Mutating a minibinder against oxidized purine nucleoside triphosphate hydrolase

The target is oxidized purine nucleoside triphosphate hydrolase from Verrucomicrobiota.

Target sequence: MSAFGAAGCTQVNAQNPLARTLDWSNWQPRQRANLCFVLRGAEILLIRKKRGFGAGKINGPGGKVDPGETALESALRETYEELGIRPLDAEQRGELHFQFRENSYSLHCAVFVAFQFAGEPHETEEALPLWTPLDRIPYHEMWEDDRHWLPLLVRGEHFAGYFEFEGERLLSHEIVVRH

Starting binder: SRRKKTPKEKKEIKKQIRKDFKELKKLLKELQKMVAEGKVNEEEFKEKYKKAFAVFSDIVNNLIDVSDDKKLRETSDKLYRILASIYFQAKAQQ

Co-folded model of the target and the binder:
Amino acid sequence: MSAFGAAGCTQVNAQNPLARTLDWSNWQPRQRANLCFVLRGAEILLIRKKRGFGAGKINGPGGKVDPGETALESALRETYEELGIRPLDAEQRGELHFQFRENSYSLHCAVFVAFQFAGEPHETEEALPLWTPLDRIPYHEMWEDDRHWLPLLVRGEHFAGYFEFEGERLLSHEIVVRH
Amino acid sequence: SRRKKTPKEKKEIKKQIRKDFKELKKLLKELQKMVAEGKVNEEEFKEKYKKAFAVFSDIVNNLIDVSDDKKLRETSDKLYRILASIYFQAKAQQ
């Protein structure tokens, strides 16, 4: 089950002096989640979510971290539940920070990538698998933040993202590439 | 979409999974020994890993049809963790 949340924004660049950005240095998430992307050749494995928060959108496999799990353990469990596959080489590539202004909901998401997996992706009650060409990722059917960080993941970069939302509207974003 | 399996087919699938568990456990034991001996760049290691990967992938696919069997899922998860650990230990030696 994806934990990503709701409704639209005015995009704000962290370098804009008129931008109202949250001070992230003392920020604490209410919820932790993860995403795990599988890359194969010139394709990335995405899902169409069938139910829960964000149903109908295209997203990466993933969901909330259960009590007692690490982010990696959760990512591997969710990928199995949603797609029926087992990534063998999953490593964290980045992290995302989401603050929803309308309800003070806050979410930290660890982002994993894998290139090897056991099994064959198949449709489940949670998700429909979509092998998607890297040059045709359908950002218009995804959360508004994805276009700002998914290209970095595809290029093999390590990154951190900071996003403020009002509902499904992205109000501001900041991306930090790490080495 | 994936065809539902009959109870007879599920019984045969479980039997195959248990056979594959035995083969995978043997392969994993050999791979762990080779990692401990620093043999991760040898052709024998690469071939055994490839075979373990293939056997495990068959287990994962077959478990789809018998996913309500908690014991099979728990055993599969244990072997998965071992196979993934071998991958990362081997990568660290390269």

All structures and binding outcomes here are computational estimates, and none has been measured.

What happens when the binder takes Y80W/Y87S in its third helix? The pair is expected to hurt badly. In the parent, the best design so far, binder Y80 lies against target L76, R86, P87 and L88 and hydrogen bonds to the P87 backbone, while binder Y87 touches target D89. The variant cannot be placed reliably. Losing the hydroxyl at 80 may matter, but either mutation could be responsible.

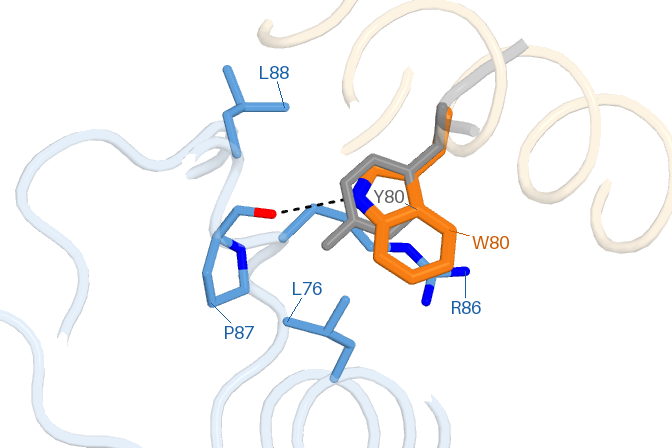
Y80W, with the old side chain in gray, the new one in orange, and target L76, R86, P87 and L88 in blue. In every panel, a dashed line is a polar contact in that particular model; a bond that most other predictions lack is treated as absent in the text.

How about F56Y/F88L? This step is also expected to hurt a great deal. In the binder's second helix, Y56 keeps the phenylalanine's contacts with target R86 and A118 and adds a hydrogen bond to R86, though binder V60 loses touch with that arginine. At binder position 88, leucine gives up the ring's packing against target D89 and E91 and finds no lasting replacement.

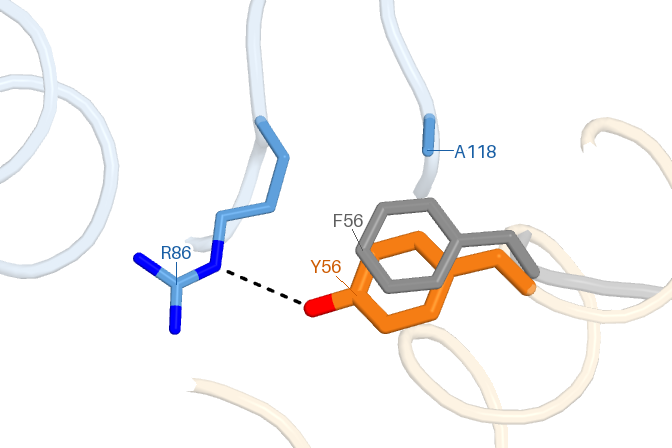
F56Y beside target R86 and A118.

What does one extra carbon do in V60I? It is expected to hurt. Isoleucine keeps valine's contacts with target R86, A118 and G119 and also reaches the target's Y80. The contacts alone do not explain the setback.

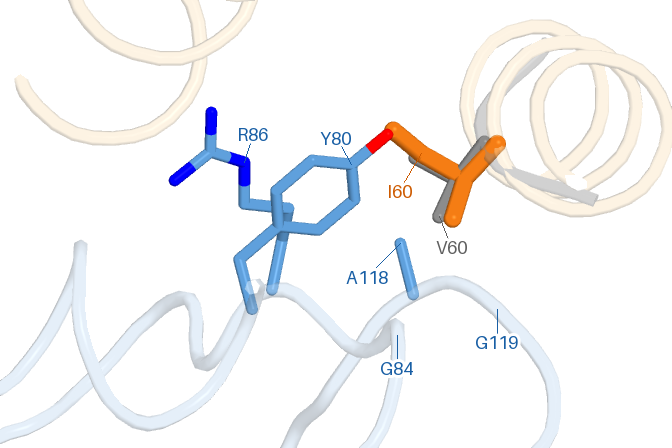
V60I among target Y80, R86, A118 and G119.

How does S57Q fare, a turn away on the same helix? The longer side chain is expected to hurt. Like serine, glutamine rests on target A118 and hydrogen bonds to the G119 backbone, and it adds packing against G119. However, binder V60 loses target R86 and binder N61 loses target G119, suggesting that glutamine fits at its neighbors' expense.

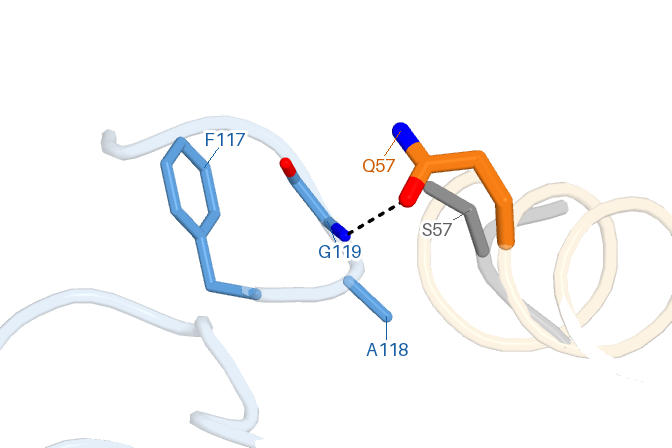
S57Q next to target F117, A118 and G119.

What if the ring at 56 gives way to leucine, in F56L? This is expected to help, and the variant becomes the parent. Leucine stays on target A118 but no longer touches R86, and elsewhere binder A84 comes into contact with target L88. A smaller hydrophobic residue may let the helices settle more comfortably against these loops.

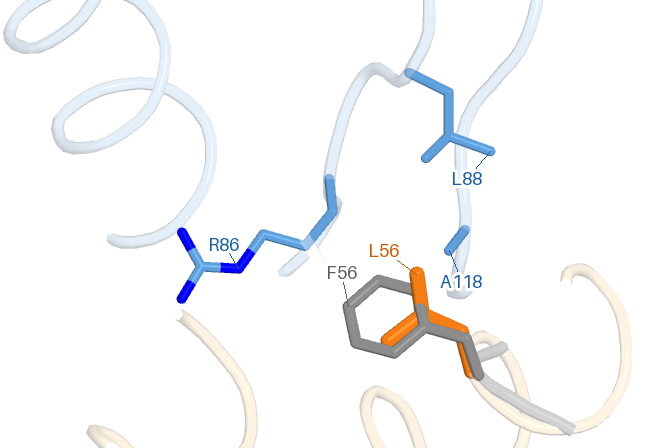
F56L with target R86, L88 and A118.

With L56 in place, what comes of D77K/L83M? The combination is expected to hurt severely. Binder D77 forms a salt bridge with target R86, whereas lysine only grazes the arginine and brings a like charge. Methionine at 83 meets target L88 as leucine does. Binder N61 also loses its G119 contact and its hydrogen bond to the E120 backbone, and binder A84 parts from target L88. Charge reversal is the likelier cause, though it is not tested alone.

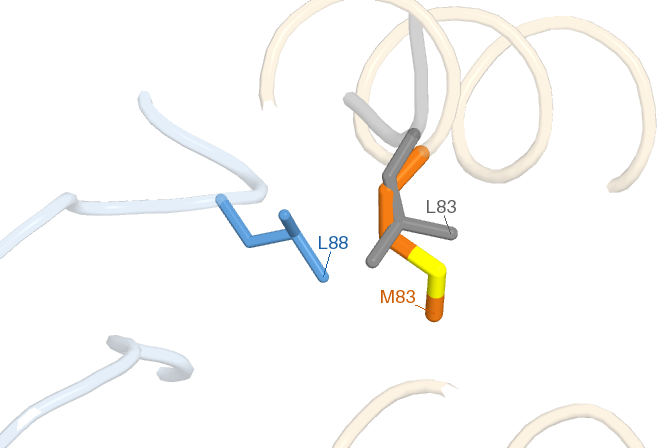
L83M against target L88.

Where does L56W lead? Tryptophan is expected to hurt greatly. The parent's leucine sits on target A118, but the variant has no dependable binding pose. Since leucine also outperforms phenylalanine, limited room at this position is a reasonable inference.

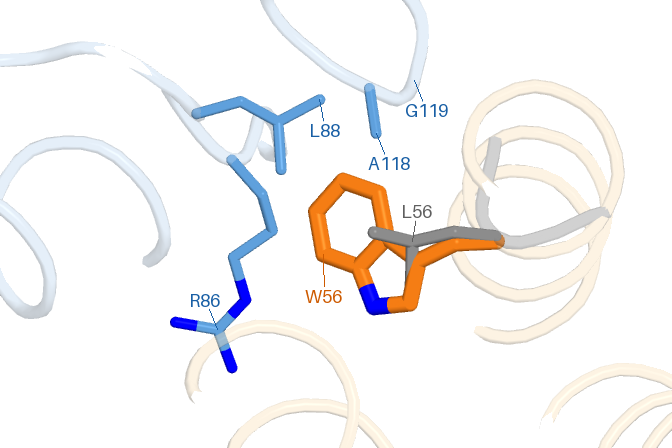
L56W laid onto the parent's pose, near target R86, L88, A118 and G119.

What about trading two aromatic residues for aliphatic ones with F53V/Y80L? The trade is expected to hurt. Binder F53 spans target L88, Q116, F117 and A118, of which valine reaches only L88. Leucine at 80 holds on to target R86 and L88 but loses L76 and P87, including the backbone hydrogen bond. Binder A84 also slips off target L88. Both mutations thin the interface, so their shares cannot be separated.

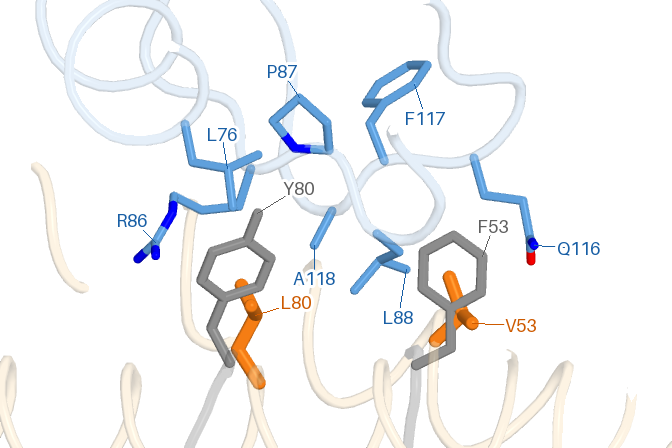
F53V/Y80L with target L76, R86 to L88, and Q116 to A118.

How does the binder respond to R73W/Y80I? These mutations are expected to hurt sharply, and no trustworthy pose emerges. Binder R73 has no consistent target partner to lose, so suspicion falls on position 80, where isoleucine offers neither tyrosine's flat ring nor its hydrogen bond to target P87. The tryptophan may contribute too.

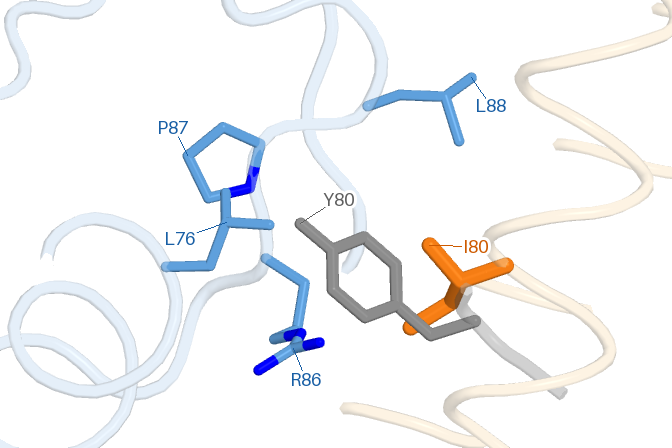
Y80I beside target L76, R86, P87 and L88.

What follows from A84Y? It is expected to hurt a lot. Alanine touches target L88, while tyrosine meets target L39, G41, F115 and L134 and hydrogen bonds to the G41 backbone in a shifted pose. Binder Y49 loses a hydrogen bond to target Q116, and binder F53 and V60 lose packing against Q116 and R86, respectively. The ring may be too large for the original arrangement.

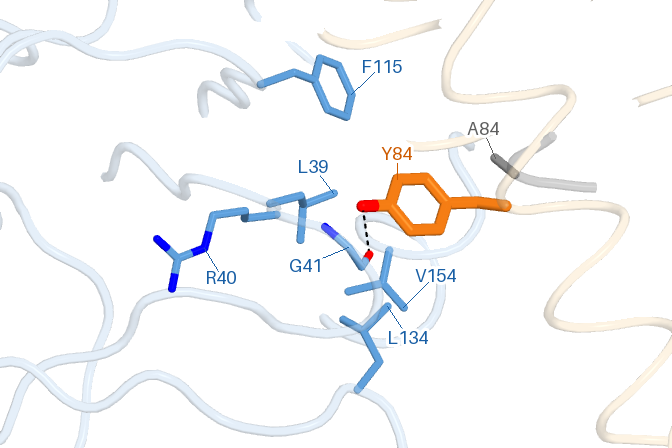
A84Y, with the parent laid onto the new pose, near target L39, G41, F115 and L134.

And D77T/F88L? This pair is expected to hurt heavily. Threonine hydrogen bonds to target R86, but being neutral, it cannot reproduce aspartate's salt bridge. Leucine at binder position 88 again lacks the ring's contacts with target D89 and E91, and binder A84 loses target L88. Either mutation could account for the decline.

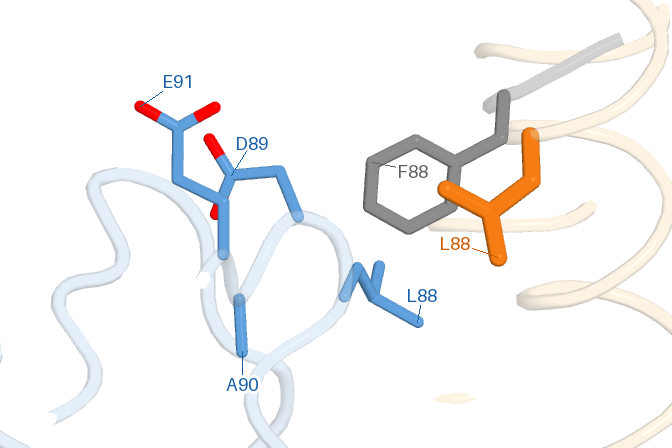
Binder F88L opposite target L88, D89, A90 and E91.

Back on the second helix, what does V60M/N61K do? It is expected to hurt by a wide margin. Methionine keeps valine's partners and adds target Y80 and I85. Lysine still touches target E120, but asparagine's hydrogen bond to that backbone is gone, as is its G119 contact. A short amide may suit this loop better than a long cation, although the extra bulk at 60 could also be costly.

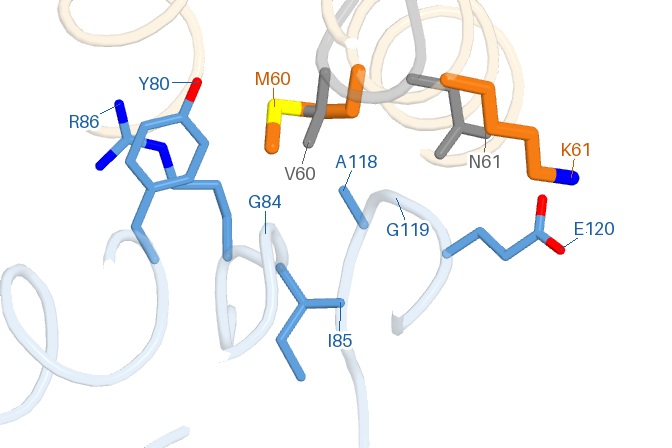
V60M/N61K with target Y80, I85, R86 and A118 to E120.

What is the effect of D77Y/Y80E? Together they are expected to hurt substantially, leaving the binder without a reliable placement. The step removes both the carboxylate paired with target R86 and the ring lying across target L76, R86, P87 and L88. Supplying the same two side chains in swapped positions apparently does not compensate.

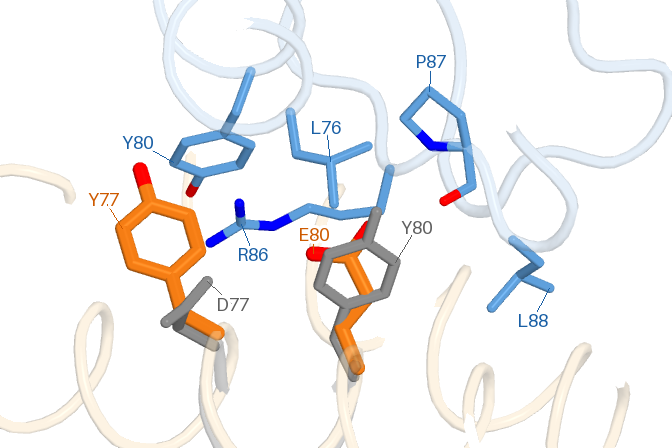
D77Y/Y80E laid onto the parent's pose, near target L76, R86, P87 and L88.

How does A84L/Y87V compare with the parent, which still carries only F56L? It is expected to help, and both mutations carry forward. Leucine at 84 keeps alanine's partner, target L88, plausibly covering it with more hydrophobic surface. Valine at 87 gives up tyrosine's contact with target D89 and only brushes L88. The gain comes even though binder F53 loses target Q116 and binder F88 loses D89 and E91. Neither mutation can be credited alone.

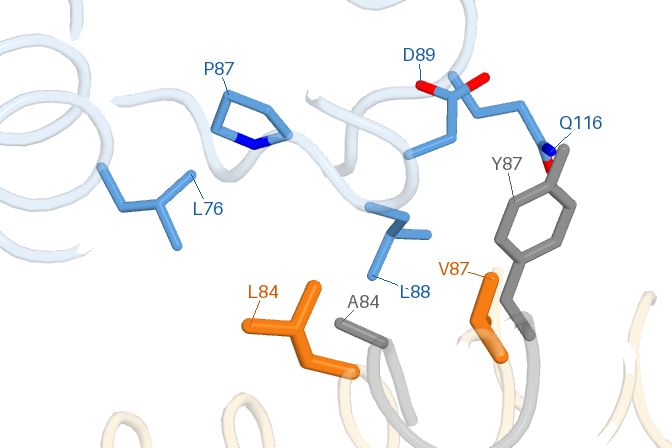
A84L/Y87V with target L76, P87, L88, D89 and Q116.

What happens with S76E/F88Y on this new parent? The step is expected to help, and both mutations are kept. Neither position engages the target consistently in the parent. Now binder E76 joins D77 in forming a salt bridge with target R86, while binder Y88 rests against target L72 and hydrogen bonds to the A90 backbone. Binder L84 also gains target L76, and binder Y80 loses its packing against P87 but keeps the hydrogen bond. The added charge and the added hydroxyl are both plausible contributors.

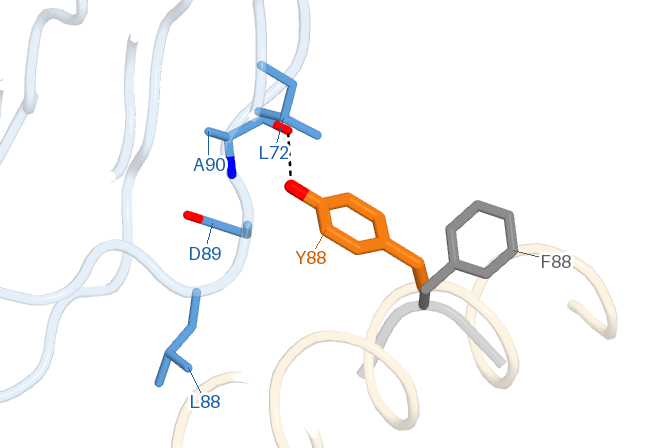
Binder F88Y near target L72, L88, D89 and A90.

The best design overall carries F56L/S76E/A84L/Y87V/F88Y. Its interface is confidently modelled, and together these mutations are expected to help greatly relative to the start.

Final binder: SRRKKTPKEKKEIKKQIRKDFKELKKLLKELQKMVAEGKVNEEEFKEKYKKAFAVLSDIVNNLIDVSDDKKLRETEDKLYRILLSIVYQAKAQQ

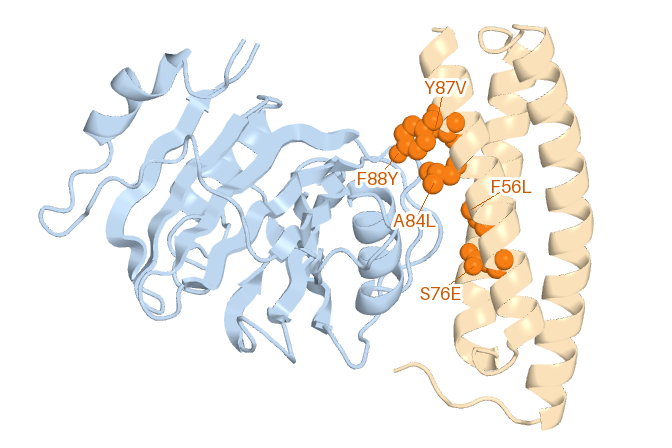
The whole final complex, with the target in pale blue, the binder in pale orange and the side chains that differ from the start as orange spheres.

The predictions favor a binder that lays two helices along the target's loops at R86 to A90 and Q116 to H122. On the third helix, they favor acidic residues at 76 and 77 to meet target R86, and leucines at 83 and 84 to cover target L88. Tyrosines at 80 and 88 combine packing with backbone hydrogen bonds, while binder K91 pairs with target E91.

On the second helix, the preferred set is an aromatic F53, modest hydrophobic residues L56 and V60 over target A118, and short polar S57 and N61 bonding to the target backbone at G119 and E120. Binder Y49 and I64 touch target Q116 and H122, though neither is varied here.

The predictions argue against tryptophan at binder position 56, larger side chains at 57 and 60, and tyrosine at 84. They also disfavor replacing binder N61, D77 or Y80, shrinking F53, or putting leucine at 88, although that evidence comes only from paired mutations. Against this target, a side chain that reaches more residues is not necessarily expected to help.